# Substitutions in a minibinder against a bacterial 5'(3')-deoxyribonucleotidase

The target is a bacterial 5'(3')-deoxyribonucleotidase, an enzyme that removes phosphate from nucleotides. Its site combines helices rich in hydrophobic side chains with loops carrying both nonpolar and polar residues.

Target sequence: MKRIAIDMDEVIADFHPKIVDTWNSHFPQQLSAEELNLFDLHQDSPEQLAELFALVDHPTFFDDLAVIADSQQVIARLSEHYEIFITTAAMLMPSSFNAKFRWLNTHFPAIPHGNIVFCGDKSIINADYMIDDNAINFAGFCGEGILYSAPHNRKVTGYRRAENWQDIATLLL

Starting 80-residue minibinder: GKTPEQAFRRIRAAVLLPQYYGAEDALSGVDDDELDLAVAFLERNLSSDRAREYAEAFARSFTDPRKRDRLRRFIADLSR

The predicted pose of the binder on its target:
């Protein structure tokens, strides 16, 4: 049975709305989801970005992330044909491990606990496919990277691309 | 000036940013003095295991070979 490695943040867990709410709760300048760009924030106010990530570095921050549309249904179908692994590059925020584990148990209970991978370097993962929004994670990967679309990767080329989980179903089912 | 803690927090944020948003190189504005301050923070304020974990992640994230080598030397010193 072939293996699929699936990234968590911005692929099945919707990180951006939570970071926007966190910003609006902590900083006086109110921003919409469209206005908050953390790359621009890093360039313009890196101390505010650093403070924002200190708030993200909390044992419960990741408990209540929303689920990306259709991911549960499509992953359930994929699991009939593939061995599913969830992979997350969370090593710089070990405070997040338990929350991410609880979140996965809540929203994806059919994924075996042994198939959850916390690692910094995804090139060590032996899978046939990797679904990730960050193409840097495809470097050195032995299988095929499938790029999950996000605003920051619109200009990236060289990989099959999925705009949503229905596209993943088309590509892999 | 920037304190060692401020340098560490800024570099950590720049390393974390691509993990969550896949942004391009957020570390291009970090000079050698800022890196030295961040390494001083790691050495003085964290256990060797935690300092190694951050230093390894930083080394993987910088494209500048001199900054990568600086971090690798620090990591090697921690192994003592």
């Amino acid at each position: 049975m072939k293996r699929i490695a699936i990234d968590m943040d911005e692929v099945i867990a919707d990180f951006h709305p939570k970071i926007v709410d966190t910003w609006n709760s902590h900083f006086p300048q109110q921003l919409s989801a469209e206005e908050l760009n953390l790359f621009d924030l890093h360039q313009d106010s890196p101390e505010q970005l650093a403070e924002l990530f200190a708030l993200v570095d909390h044992p419960t921050f990741f408990d209540d992330l929303a689920v990306i549309a259709d991911s549960q249904q499509v992953i359930a179908r994929l699991s009939e044909h593939y061995e599913i692994f969830i992979t997350t590059a969370a090593m710089l925020m070990p405070s997040s491990f338990n929350a991410k584990f609880r979140w996965l148990n809540t929203h994806f209970p059919a994924i075996p606990h042994g198939n959850i991978v916390f690692c910094g370097d995804k090139s060590i993962i032996n899978a046939d496919y990797m679904i990730d929004d960050n193409a840097i994670n495809f470097a050195g990967f032995c299988g095929e990277g499938i790029l999950y679309s996000a605003p920051h990767n619109r200009k990236v080329t060289g990989y099959r691309r999925a705009e949503n989980w229905q596209d993943i179903a088309t590509l892999l089912l | 000036g920037k304190t060692p803690e401020q340098a560490f927090r800024r570099i950590r944020a720049a390393v974390l940013l691509p993990q969550y948003y896949g942004a391009e190189d957020a570390l291009s504005g970090v000079d050698d003095d800022e890196l030295d301050l961040a390494v001083a923070f790691l050495e003085r304020n964290l256990s060797s295991d935690r300092a190694r974990e951050y230093a390894e992640a930083f080394a993987r994230s910088f494209t500048d070979p001199r900054k990568r080598d600086r971090l690798r030397r620090f990591i090697a010193d921690l192994s003592r």

At the start, binder helix 1 lies across target Leu38, His42, Phe53 and their neighbors, while helix 3 meets the target loop around Leu92. All structures and outcomes here are computed, and no experiment supports them.

## Design 1

Q: What follows from p.Ala23Met in a binder loop and p.Arg73Glu in helix 4?

A: The pair is computed to be neutral, so the starting design remains the running best. Met23 rests on target Phe39 just as alanine does, gaining no partner from its extra length. Position 73 has no steady target contact with either charge.

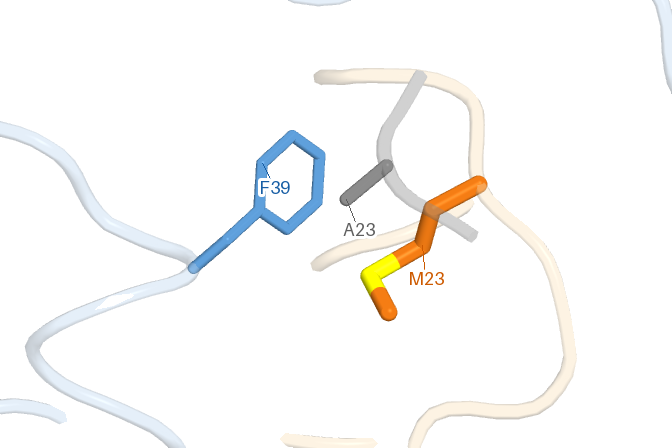
Binder p.Ala23Met beside target Phe39, with the old side chain gray, the new one orange and the target blue. These views use one predicted model apiece and draw its polar contacts as dashes; the discussion ignores those that don't recur across predictions.

## Design 2

Q: How do p.Leu16Phe in helix 1 and p.Glu53Leu in helix 3 fare?

A: Together they are computed to be unfavorable and are dropped. Binder Leu16 nestles among target Phe53, Leu92 and Met93, whereas binder Glu53 only grazes the target. The new design cannot be placed reliably. A rigid ring may fit poorly at 16, but either substitution could be responsible.

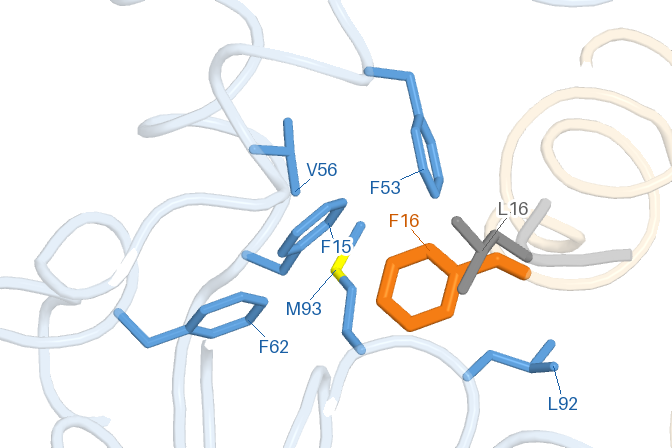
Binder p.Leu16Phe among target residues including Phe53, Leu92 and Met93.

## Design 3

Q: What does p.Leu17Tyr do in helix 1?

A: It is computed to be unfavorable, and leucine stays. Leu17 lies against target Leu38 and His42, while tyrosine yields no dependable pose. Its larger, hydroxyl-bearing ring may be hard to accommodate there.

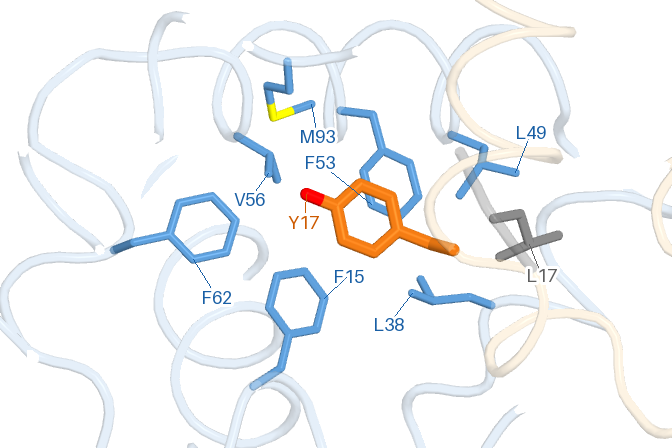
Binder p.Leu17Tyr with target residues including Phe15, Leu38 and Phe53.

## Design 4

Q: What happens when helix 1 takes p.Arg10His and p.Arg12Lys?

A: The computed effect is neutral, and neither is kept. His10 retains target Pro46 and adds His42, while Lys12 preserves the salt bridge to target Asp57, suggesting that either positive side chain can serve. Elsewhere, binder Tyr20 loses target Phe53.

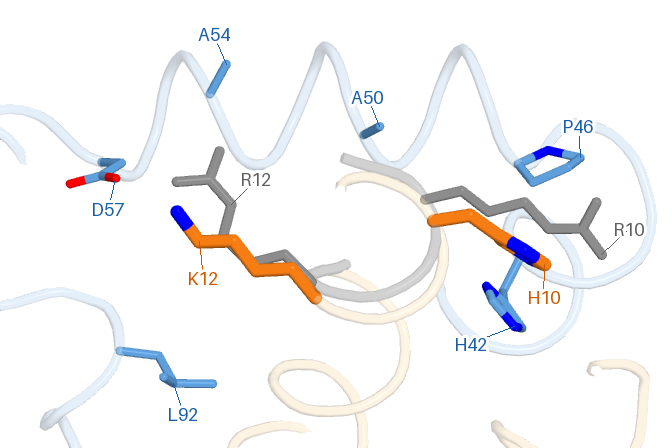
Binder p.Arg10His and p.Arg12Lys with target residues including His42, Pro46 and Asp57.

## Design 5

Q: What comes of p.Tyr20Asp in helix 1?

A: This substitution is computed to be favorable and gives the new running best. Tyr20 contacts target Asp9, Phe15 and Phe53. Asp20 instead meets target Asn134, Ala135, Asn153 and Val156, and hydrogen-bonds to the Ala135 backbone. A short hydrogen-bond acceptor plausibly suits this more polar patch. Nearby, binder Pro18 trades its backbone hydrogen bond to target Asn134 for packing against His152, and binder Gln19 reaches target Ile136.

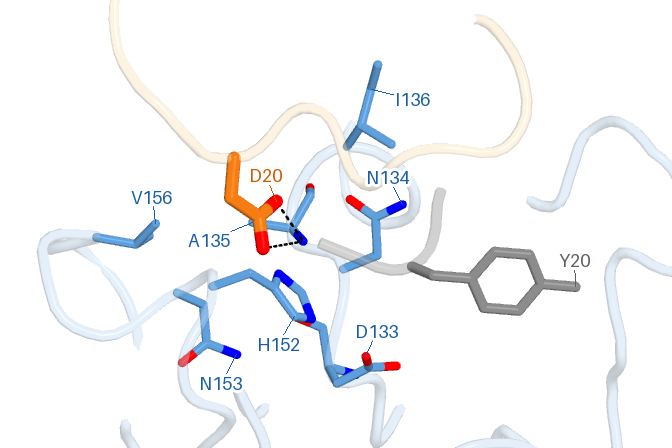
Binder p.Tyr20Asp near target Asn134, Ala135, Asn153 and Val156, with the old binder laid onto the new pose.

## Design 6

Q: How does the running best respond to p.Asp20Trp plus p.Tyr54Phe in helix 3?

A: The result is computed to be strongly unfavorable, and both are discarded. Trp20 leaves the polar patch for target Phe15, Phe53 and Met93. Phe54 still touches target Leu92 but lacks the hydroxyl that bonds to its backbone. Either loss may matter, and gains elsewhere, including a salt bridge from binder Arg10 to target Glu47, apparently do not compensate.

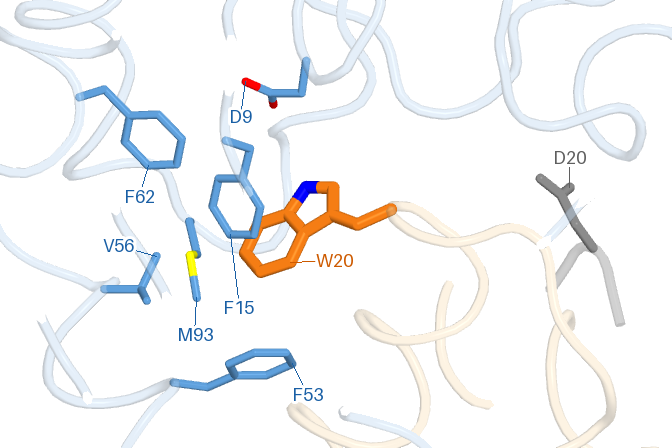
Binder p.Asp20Trp near target Phe15, Phe53 and Met93, with the old binder overlaid on the new pose.

## Design 7

Q: What about p.Arg10Lys with p.Asp20Leu?

A: This design is computed to be unfavorable and is set aside. Lys10 packs against target Pro46, which arginine only brushes. Leu20 exchanges the polar patch for target Phe15, Phe53, Phe62 and Met93. The pose shifts, and binder Lys2 loses a salt bridge to target Glu47. Although the substitutions are not separated, filling this hydrophobic pocket again seems less useful than retaining aspartate.

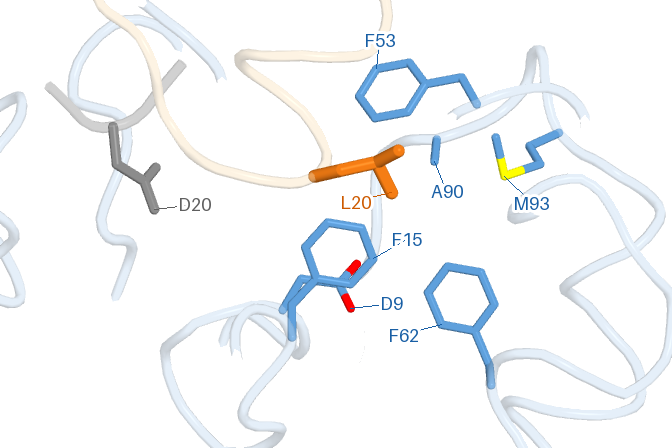
Binder p.Asp20Leu near target Phe15, Phe53, Phe62 and Met93, with the old binder overlaid on the new pose.

## Design 8

Q: What does p.Gly29Ile do in a binder loop?

A: It is computed to be strongly unfavorable, so glycine stays. Gly29 has no steady target contact, yet the isoleucine design lacks a reliable pose. Contacts do not explain this; the loop may need a backbone shape that glycine adopts easily.

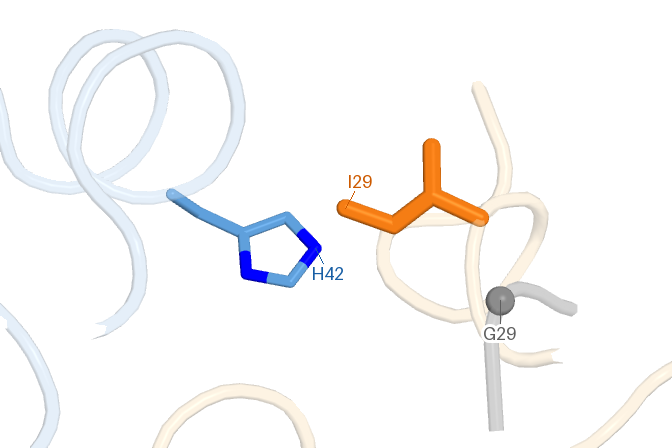
Binder p.Gly29Ile with target His42.

## Design 9

Q: How does p.Ala57Leu in helix 3 fare?

A: The computed outcome is strongly unfavorable, and the running best stands. Binder Ala57 sits against target Leu92, and with leucine no trustworthy pose emerges. There may be little room between helix and loop in this design.

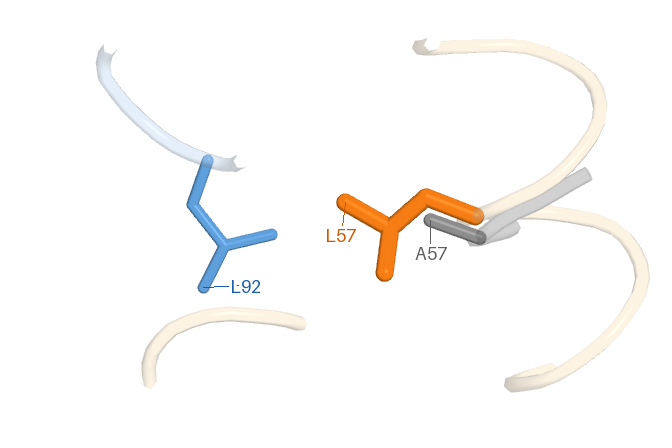
Binder p.Ala57Leu beside target Leu92.

## Design 10

Q: What follows from p.Ala14Ile in helix 1 and p.Tyr54His in helix 3?

A: The combination is computed to be strongly unfavorable and is dropped. Binder Ala14 skims target His42, while Tyr54 packs against target Leu92 and bonds to its backbone. The new design has no dependable pose. Branched bulk at 14, shorter reach at 54, or both could be the cause.

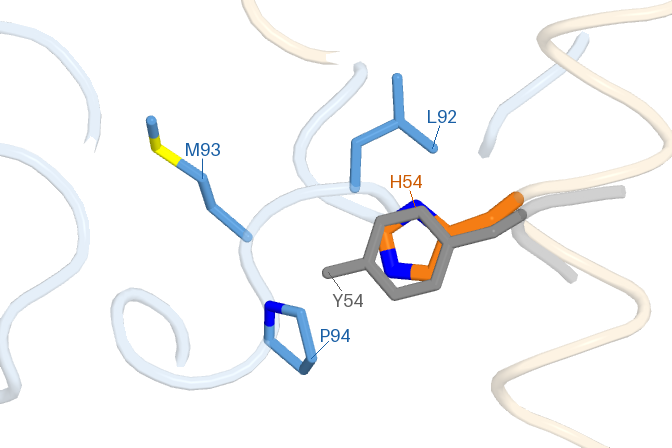
Binder p.Tyr54His with target Leu92, Met93 and Pro94.

## Design 11

Q: What is the effect of p.Ala40Glu in helix 2?

A: It is computed to make little difference and is not kept. Neither side chain steadily touches the target, which probably explains why the added charge is tolerated.

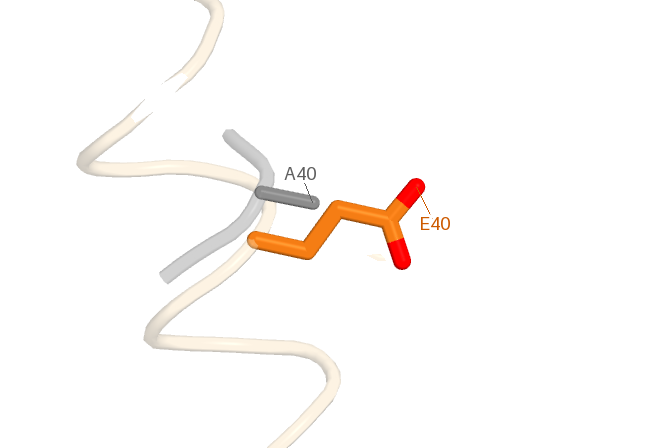
Binder p.Ala40Glu, with no target residue close enough to draw.

## Design 12

Q: What happens with p.Arg12Ala in helix 1?

A: Alanine is computed to be strongly unfavorable, so arginine stays. Arg12 forms a salt bridge with target Asp57 and a hydrogen bond to the target Leu92 backbone. A methyl group can supply neither, and the pose becomes uncertain. Since lysine is tolerated in design 4, positive charge with sufficient reach appears important.

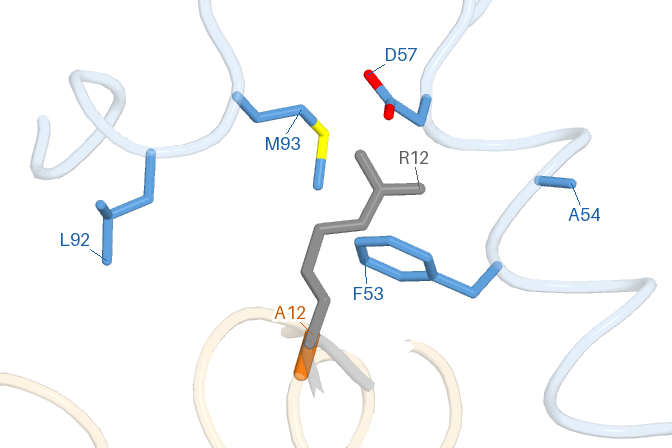
Binder p.Arg12Ala with target residues including Asp57 and Leu92.

## Design 13

Q: What comes of p.Ala57Gln in helix 3?

A: The substitution is computed to be unfavorable and is discarded. Gln57 touches target Leu92 as alanine does, so the contacts offer no explanation. Its size or polarity may be awkward beside leucine.

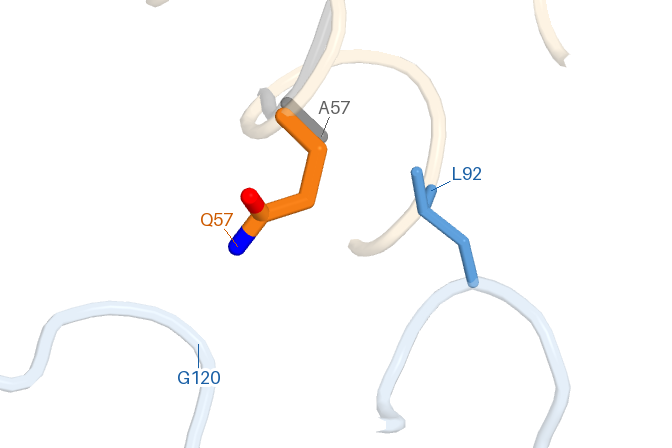
Binder p.Ala57Gln with target Leu92 and Gly120.

## Design 14

Q: How do p.Ala14Gln and p.Glu53Phe fare together?

A: They are computed to be strongly unfavorable, and neither is kept. Glancing contacts become fuller ones: Gln14 meets target His42, and binder Phe53 meets target Met91 and Leu92. Binder Leu16 also gains target Met93. These additions do not explain the decline, but they show that more contact need not improve a design.

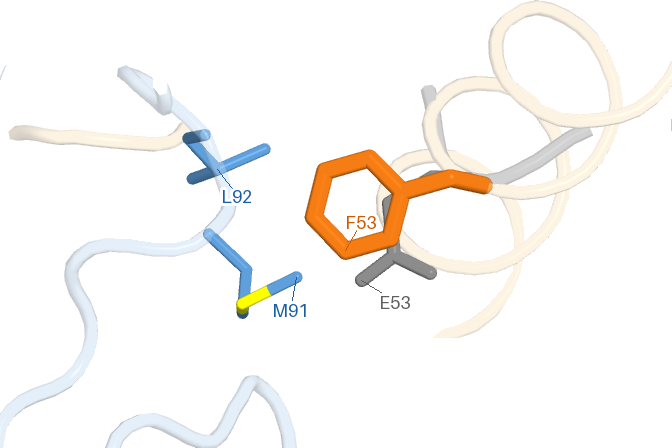
Binder p.Glu53Phe beside target Met91 and Leu92.

## Design 15

Q: What follows from p.Pro18Ser in helix 1 and p.Ala23Met in the adjoining loop?

A: The pair is computed to be strongly favorable and joins Asp20 in the new running best. Where Ala23 has no steady contact, Met23 spreads across target Phe39, His42 and Gln43. Ser18 gives up proline's contact with target His152 and only grazes Ile136. Binder Leu16 gains target Met93, binder Tyr21 gains target Leu38, and binder Gln19 loses target Ile136.

Flexible methionine may mold to this surface, while serine may relax the helix. Neither earns sole credit, and Met23 brings no evident benefit in design 1, so its surroundings probably matter.

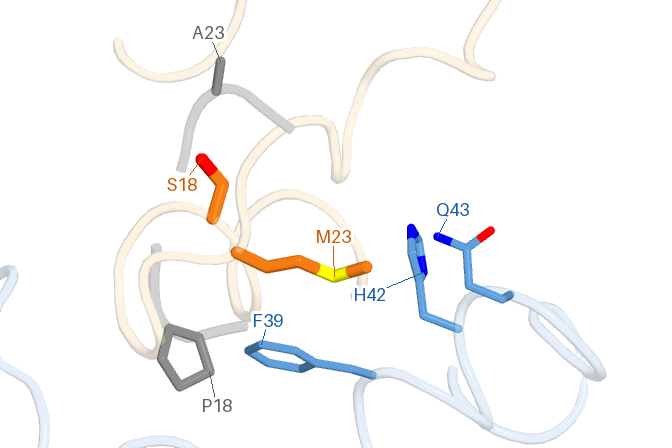
Binder p.Ala23Met and p.Pro18Ser with target Phe39, His42 and Gln43, the old binder laid onto the new pose.

## Design 16

Q: What do p.Arg10Tyr and p.Ala57Leu do together?

A: Their computed effect is neutral, leaving the running best unchanged. Tyr10 rests on target Pro46 as arginine does. Binder Ala57 now only brushes target Leu92, whereas Leu57 packs against Met91 and Leu92. Extra room may explain the contrast with design 9, though Tyr10 could also contribute.

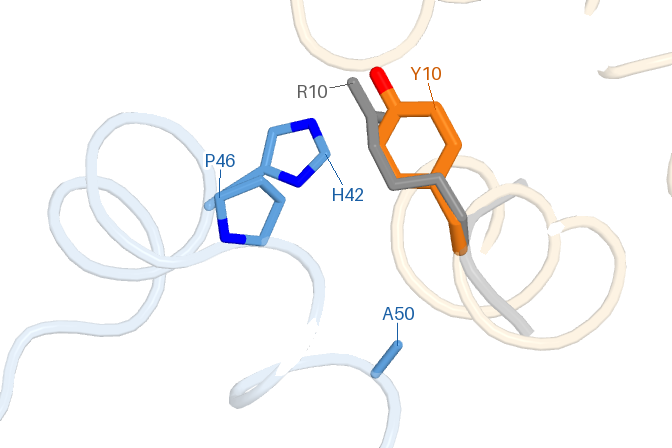
Binder p.Arg10Tyr with target His42, Pro46 and Ala50.

## What the target wants

Design 15 is the overall best. It carries p.Pro18Ser, p.Tyr20Asp and p.Ala23Met, has a confidently predicted interface, and is computed to be far more favorable than the start.

Final sequence: GKTPEQAFRRIRAAVLLSQDYGMEDALSGVDDDELDLAVAFLERNLSSDRAREYAEAFARSFTDPRKRDRLRRFIADLSR

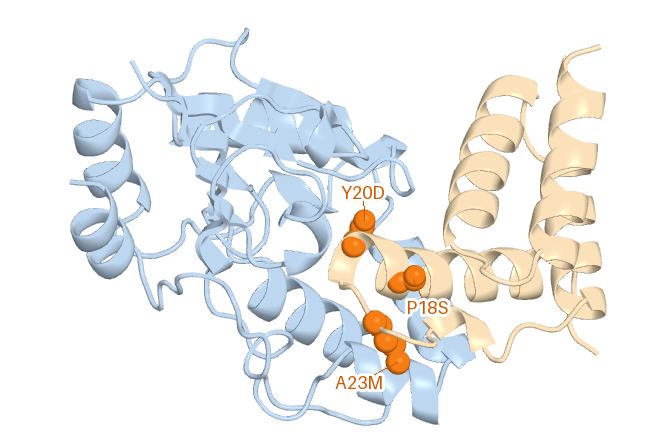
The final complex, with the target pale blue, the binder pale orange and the side chains that differ from the start as orange spheres.

The predictions favor a nonpolar face on binder helix 1, where Ala13, Val15, Leu16 and Leu17 cover the target surface around Phe53 and Leu92. They also favor a long, positive side chain at 12 facing target Asp57. Binder Tyr54 offers both a ring and a hydroxyl to target Leu92, although it is never changed alone.

At binder position 20, they prefer aspartate, which lies by target Asn134 and in the final model bonds to it through the binder backbone. Ser18 and Met23 are favored as a pair, with Met23 and aromatic Tyr21 covering the region around target Phe39.

The predictions discourage removing the charge at binder position 12, or placing tyrosine at 17, large hydrophobic residues at 20 or isoleucine at 29. Substitutions at 14, 16 and 53 are suspect, but appear only in pairs. Bulk at 57 is risky and depends on the surrounding design, while the changes at 40 and 73 appear tolerated without benefit.